User: The target is a bacterial DUF7674 domain-containing protein.

Target sequence: MIDKDEMFPPILKASPSFTPMWEEFLEEWKDENDLPLYLVLGELSRHIASLVEARKVDELKEIFLIVEHWHIEGSAYVKEAATVGLLEELQGENNAVSIEAYLLTESKRWWLKVNEFWDSGKLIRES

Starting minibinder sequence: SKKEKLVEQLVKILRKDLWLFVLETGKDTSKAEDLFRELQKAAAAMDADRAEETLNQIIDEMEKIAETPAEKAILQEFKEDAPKLVETLRQ

In silico complex, binder last:
């Protein structure tokens, strides 16, 4: 089972270019017992969008294998964060259609469920 | 600011709790959802008193709806998270 403190080490290994953002996040929140991980998942979403524009295909494949593992083996927190913290953010990116191509089985299942809720009007929209 | 970022995270957590409740119940949650939009306005204004009043209204609506143990468990998560937002806004 993957706990929340195990989420980002694999991401940093797969995508070393995210490390400066992660280090800035840790420094900003170093005095907090409970890191506000939803905030850095938003930064990961923007980072993924930029990797798609830069055509970093191998890096993206590794990232989305890790995200798939969050959906399968994650704690309750990690599974929720993968969906609401990351996939929902990714759907708001300008290049979301291109991002969708990297999703695997479980992440695609949750992506479609998030889209269904946006389309039905059940989710509370931010604006 | 650091306070504004913590408020942003706490609003996202509360939105997640409400979303899970909406999924679980299948009942009409539109009044709670409208109130959540008012909460987002209060949080953006850093208005702790308005946020607290609105959170209490959301909880009241969710309590009217919750029947099953699963629905009540999600409501309890919302009720545990709500004071964290108010406390943060008052700091």
């Amino acid at each position: 089972m993957i706990d929340k403190d195990e989420m980002f080490p694999p991401i940093l290994k797969a995508s070393p270019s995210f490390t400066p953002m992660w280090e800035e996040f840790l420094e900003e929140w170093k005095d907090e017992n409970d890191l506000p991980l939803y905030l850095v998942l938003g930064e990961l979403s923007r980072h993924i969008a930029s990797l798609v524009e830069a055509r970093k295909v191998d890096e993206l494949k590794e990232i989305f294998l890790i995200v798939e593992h969050w959906h399968i083996e994650g704690s309750a927190y990690v599974k929720e964060a993968a969906t609401v913290g990351l996939l929902e953010e990714l759907q708001g990116e300008n290049n979301a259609v291109s991002i969708e191509a990297y999703l695997l089985t479980e992440s695609k299942r949750w992506w479609l469920k998030v889209n269904e809720f946006w389309d039905s009007g059940k989710l509370i929209r931010e604006s | 600011s650091k306070k504004e970022k913590l408020v942003e995270q706490l609003v996202k957590i509360l939105r997640k709790d409400l979303w899970l409740f909406v999924l679980e119940t299948g009942k009409d949650t539109s009044k709670a959802e409208d109130l959540f939009r008012e909460l987002q306005k209060a949080a953006a204004a850093m208005d702790a008193d308005r946020a607290e009043e609105t959170l209490n209204q959301i909880i009241d609506e969710m309590e009217k709806i919750a029947e099953t143990p699963a629905e009540k468990a999600i409501l309890q998560e919302f009720k545990e998270d709500a004071p964290k937002l108010v406390e943060t806004l008052r700091q």

Advisor: All structures and effects described here are computed rather than measured, with each outcome resting on how a structure prediction model rates the interface.

User: What does F36G do? The binder's F36, in helix 2, only grazes target I124.

Advisor: It is predicted to be tolerated, and the starting design remains the baseline. G36 makes no lasting contact, while binder R15 gains packing on target W118. The ring probably contributes little to the interface.

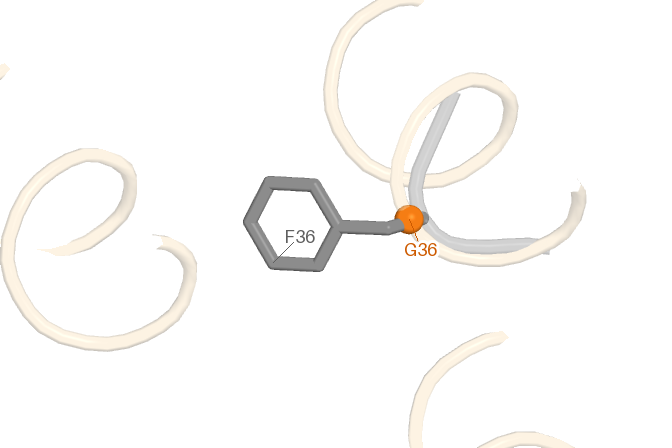
F36G is shown with no target residue near enough to draw; close-ups have the old side chain gray, the new one orange and target residues blue. These views use one predicted model apiece and draw its polar contacts as dashes; the text goes by what most predictions agree on, which may be fewer bonds.

User: What about R15G with L23M? In binder helix 1, R15 forms a salt bridge with target E88, and L23 rests against target F117.

Advisor: The pair is expected to reduce affinity and is dropped. No reliable pose emerges. Glycine removes the bridging side chain and may loosen the helix, but either substitution could be responsible.

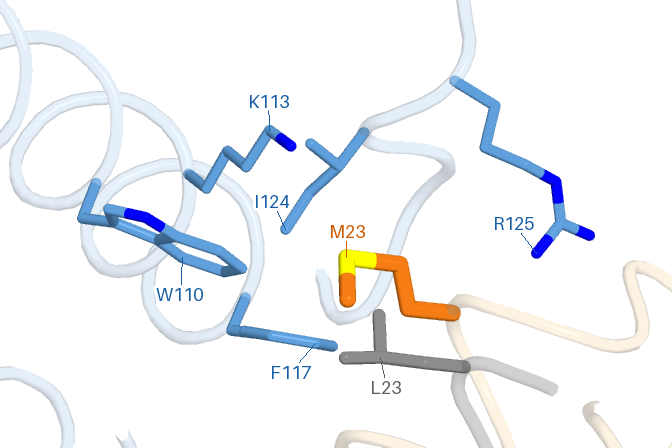
L23M is shown with target W110, K113 and F117.

User: And K5L with K16Y? Binder K5 touches target W29 and bridges to E28, while binder K16 touches target V84 and bridges to E80.

Advisor: Predicted affinity hardly changes, so the baseline stays. The pose shifts, putting L5 against target L39 and Y16 against target E80, T83 and V84. New packing may offset the lost salt bridges.

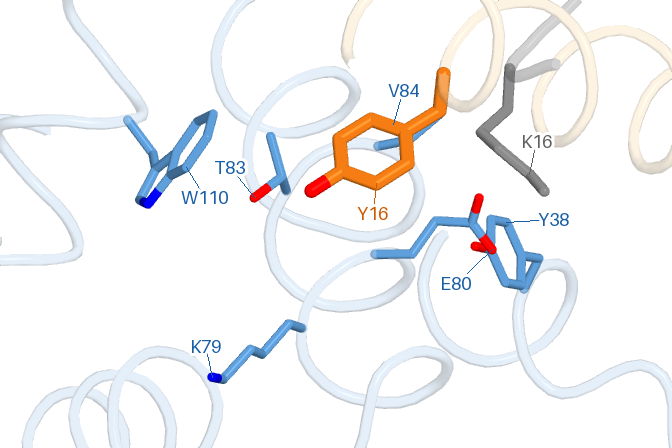
K16Y is shown with target Y38, E80, T83 and V84.

User: How does T29V fare? This binder loop residue has no persistent target contact.

Advisor: It is predicted to be advantageous and joins the baseline. V29 has no stable contact either, but binder Q9 gains a hydrogen bond to the target's L39 backbone, and binder R15 meets target W118. The effect may be indirect, perhaps through loop shape.

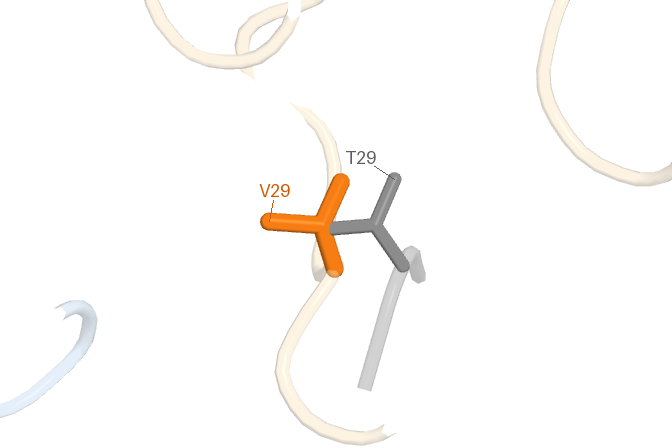
T29V is shown with no target residue within drawing range.

User: What happens with K2W? Binder K2 lies against target W29, hydrogen-bonds to the E28 backbone and pairs with E32.

Advisor: This is predicted to be severely damaging and is not kept. The variant cannot be placed with confidence. Tryptophan lacks the charge to pair with target E32, and its bulk may fit poorly.

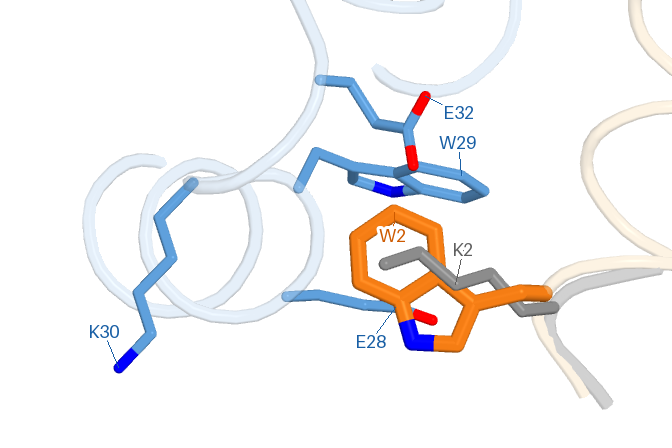
K2W is overlaid on the earlier pose beside target E28, W29 and E32.

User: What about Q9D with Q40M? Binder Q9 contacts target P36, Y38 and L39, hydrogen-bonding to the backbone of the latter two. Binder Q40 has no regular partner.

Advisor: They are expected to reduce affinity sharply, so the baseline stands. There is no dependable pose. Aspartate may be too short to reach that backbone, though Q40M could also contribute.

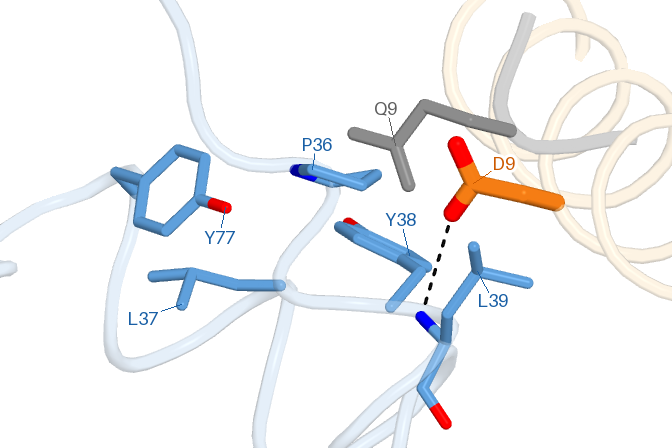
Q9D is shown with target P36, Y38 and L39.

User: And W19L with Q40G? Unlike Q40, binder W19 sits in the interface, against target T83, V84, W110 and F117.

Advisor: This variant is predicted to be damaging and is set aside. L19 reaches only target V84, and G40 holds no contact. Leucine probably underfills this largely hydrophobic patch, although glycine could also weaken helix 2.

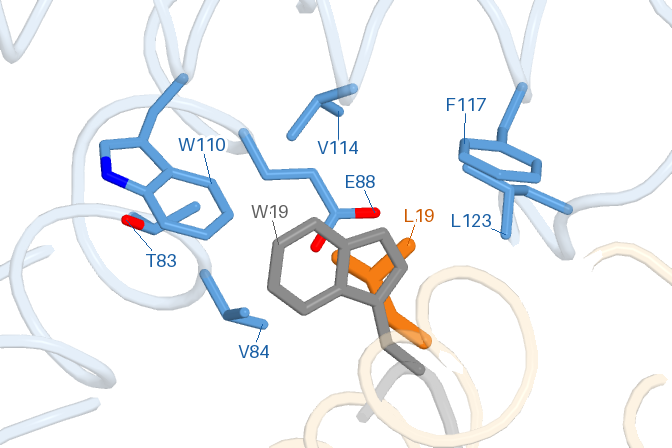
W19L is shown with target T83, V84, W110 and F117.

User: What do V22A and E33V do together? Binder V22 leans on target F117, and binder E33 just brushes target F117 and L123.

Advisor: They are expected to enhance affinity greatly, and both enter the baseline. A22 still touches target F117, while V33 settles against target F117, W118 and G121. Binder L18 also meets target W118, though binder K16 loses its salt bridge. Valine plausibly suits this aromatic surface better than a carboxylate, but the two substitutions' effects cannot be separated.

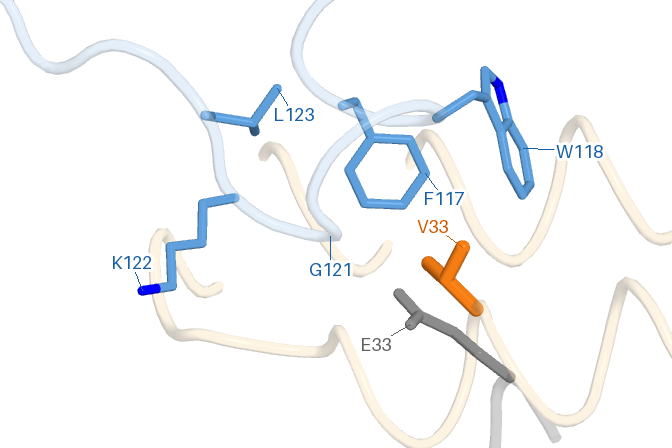
E33V is shown with target F117, W118 and G121.

User: What about E8Q, where the binder's glutamate lies against target L39?

Advisor: It is predicted to be tolerated and is not adopted. Q8 only skims L39, suggesting that this contact matters little.

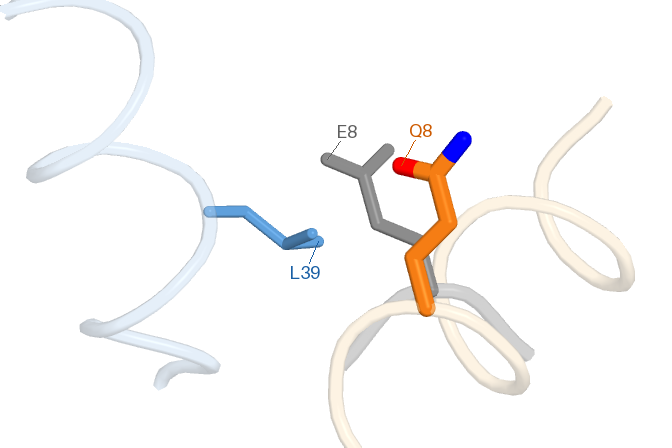
E8Q is shown with target L39.

User: And K2G with L6M? Both binder residues touch target W29, and K2 hydrogen-bonds to the target's E28 backbone.

Advisor: The combination is expected to reduce affinity, so neither is kept. M6 maintains the packing, but G2 loses the hydrogen bond and scarcely reaches W29. Losing the lysine seems the likelier cause, consistent with K2W.

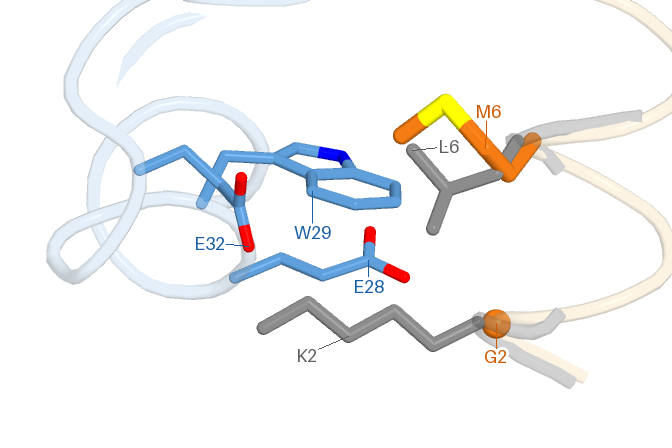
K2G and L6M are shown with target E28, W29 and E32.

User: What does L6Y do alone, at that same contact with target W29?

Advisor: The prediction is neutral, leaving the baseline unchanged. Y6 stays against W29 and adds a hydrogen bond to target E32, which may do little more than replace bonds to water.

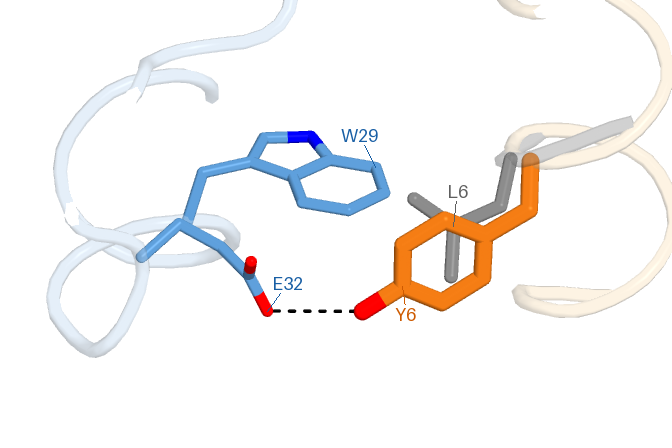
L6Y is shown with target W29 and E32.

User: How about R15L? Binder R15 bridges to target E88 and rests on target W118.

Advisor: It is expected to enhance affinity and is carried forward. L15 nestles among target V84, E88, F117 and W118, while binder K12 takes over the E88 salt bridge and hydrogen-bonds to the target's V84 backbone. The likely benefit is more hydrophobic burial with the acid still paired.

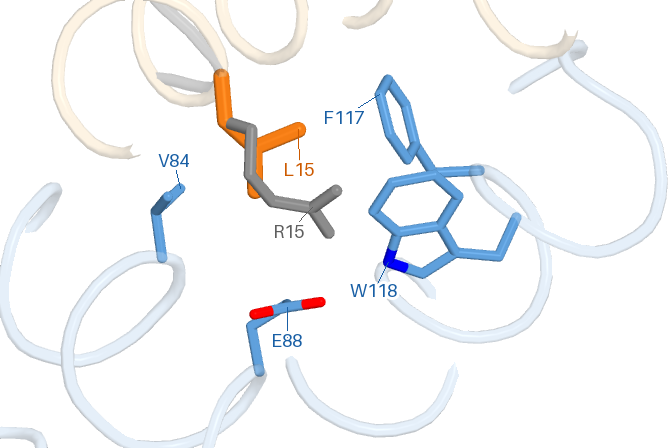
R15L is shown with target V84, E88, F117 and W118.

User: And K16N? Binder K16 now touches target Y38, E80 and V84.

Advisor: This is predicted to be tolerated, and the baseline keeps lysine. N16 contacts target E80 and V84 and hydrogen-bonds to E80, so a positive charge seems unnecessary here.

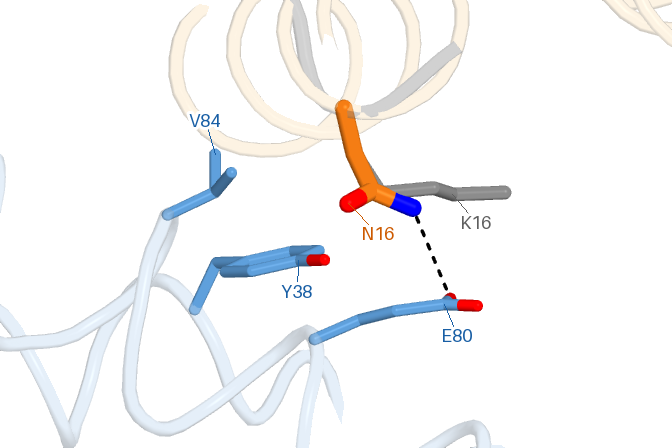
K16N is shown with target Y38, E80 and V84.

User: What about T25Q with V33Q? Binder T25 makes a backbone hydrogen bond with target R125, and binder V33 sits against target F117 and W118.

Advisor: Together they are predicted to be highly damaging and are discarded. Q25 hardly reaches R125. Q33 keeps the aromatic contacts and hydrogen-bonds to the target backbone at F117 and G121. Burying a polar amide may cost more than those bonds return, or the lost R125 bond may matter.

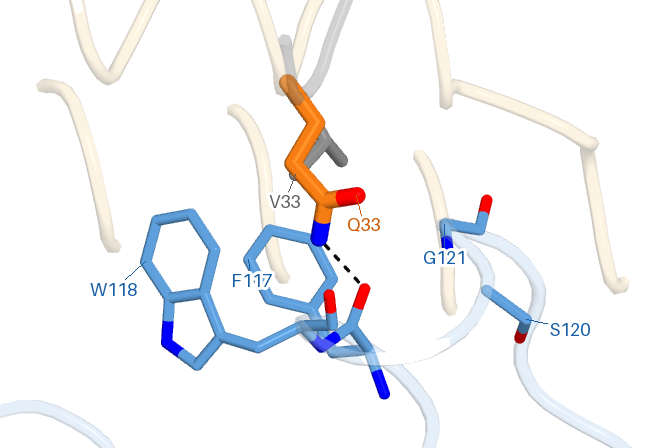
V33Q is shown with target F117, W118 and G121.

User: How does A22Y fare? Binder A22 contacts target F117 and L123.

Advisor: Expected affinity is about the same, so alanine stays. Y22 retains only the F117 contact. The site apparently accommodates both small and large side chains.

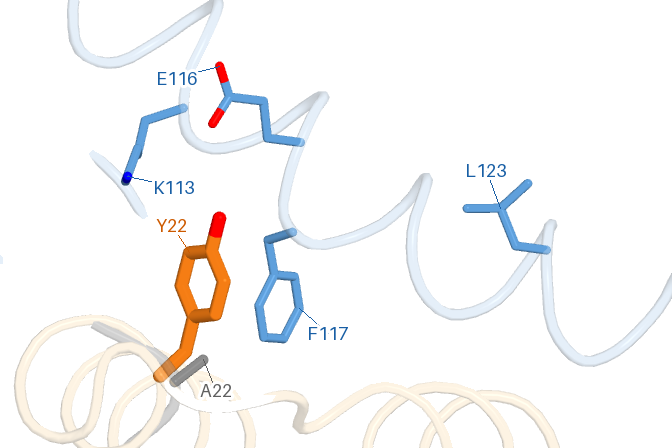
A22Y is shown with target F117 and L123.

User: And Q9E with K16R? Binder Q9 touches target P36 and L39 and bonds to the Y38 backbone. Binder K16 meets target Y38, E80 and V84.

Advisor: The pair is predicted to be tolerated, without replacing the baseline. E9 hydrogen-bonds to the target backbone at Y38 and L39, and R16 rests on target E80. Since glutamate is accommodated, the result for the Q9D variant more likely reflects length than charge, if position 9 is its cause.

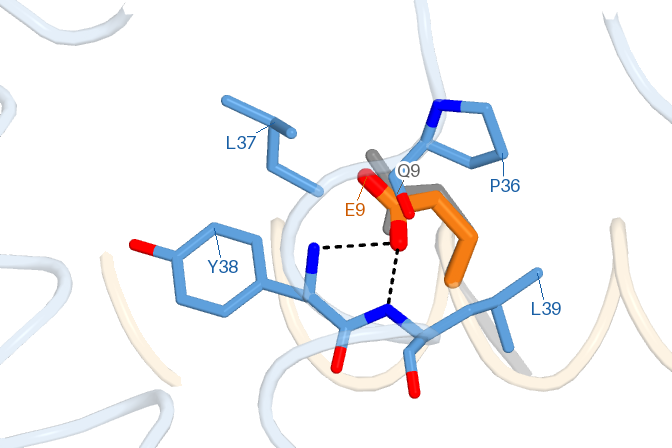
Q9E is shown with target P36, Y38 and L39.

User: What about E8N with R37T? Binder E8 touches target L39 near the like-charged E89. Binder R37 lies against target W118 and hydrogen-bonds to its backbone.

Advisor: Little change in affinity is predicted, and the baseline holds. N8 and T37 make only glancing contact with L39 and W118, respectively. Both positions may be peripheral, or reduced repulsion may balance the lost contacts.

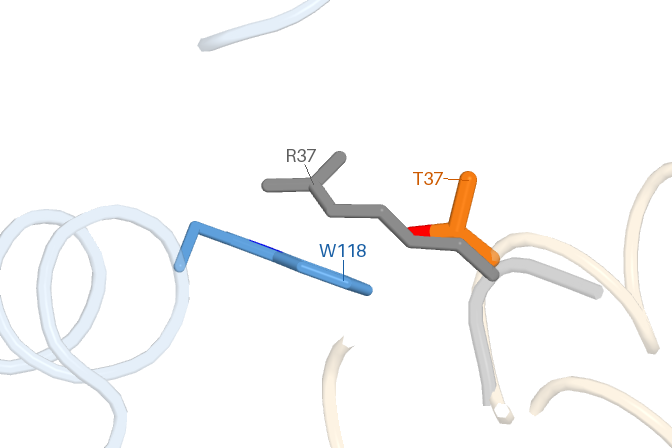
R37T is shown with target W118.

User: Which design ranks highest overall?

Advisor: The baseline carrying R15L, V22A, T29V and E33V does. It has a confidently modelled interface, and its substitutions together are expected to enhance affinity greatly over the start.

Its sequence is: SKKEKLVEQLVKILLKDLWLFALETGKDVSKAVDLFRELQKAAAAMDADRAEETLNQIIDEMEKIAETPAEKAILQEFKEDAPKLVETLRQ

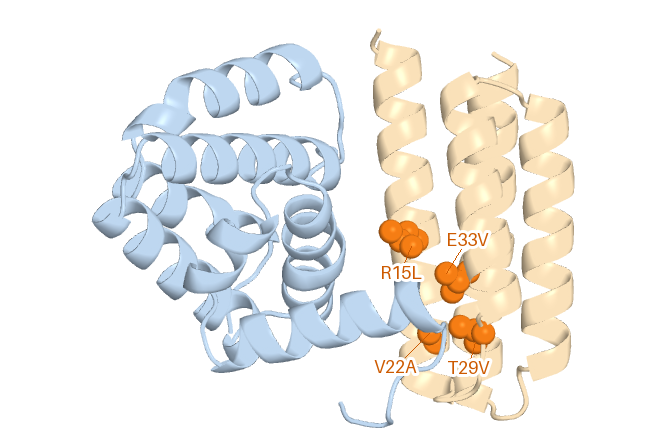
The final complex is shown with the target pale blue, the binder pale orange and the substituted side chains as orange spheres.

User: What does this target want from a binder?

Advisor: The predictions favor hydrophobic coverage of target V84, W110, F117 and W118. On the binder, that means leucine at 15, a large aromatic such as tryptophan at 19 and a compact nonpolar residue at 33, although the evidence for 19 and 33 comes from paired substitutions.

Around that patch, they favor polar anchors: binder K2 near target W29 and E32, a glutamine-length side chain at binder position 9 to reach the target's Y38 backbone, and binder K12 beside target E88 and E89. K12's role is inferred from contacts alone. Valine is also favored at binder loop position 29, which in the final model touches target G121 and shares a backbone hydrogen bond with it.

Binder positions 5, 6, 8, 16, 22, 36 and 37 appear more permissive. The predictions argue against removing K2 and, less directly, against shortening 9 or 19, placing glycine at 15, or making 33 polar. An added hydrogen bond does not by itself ensure higher predicted affinity.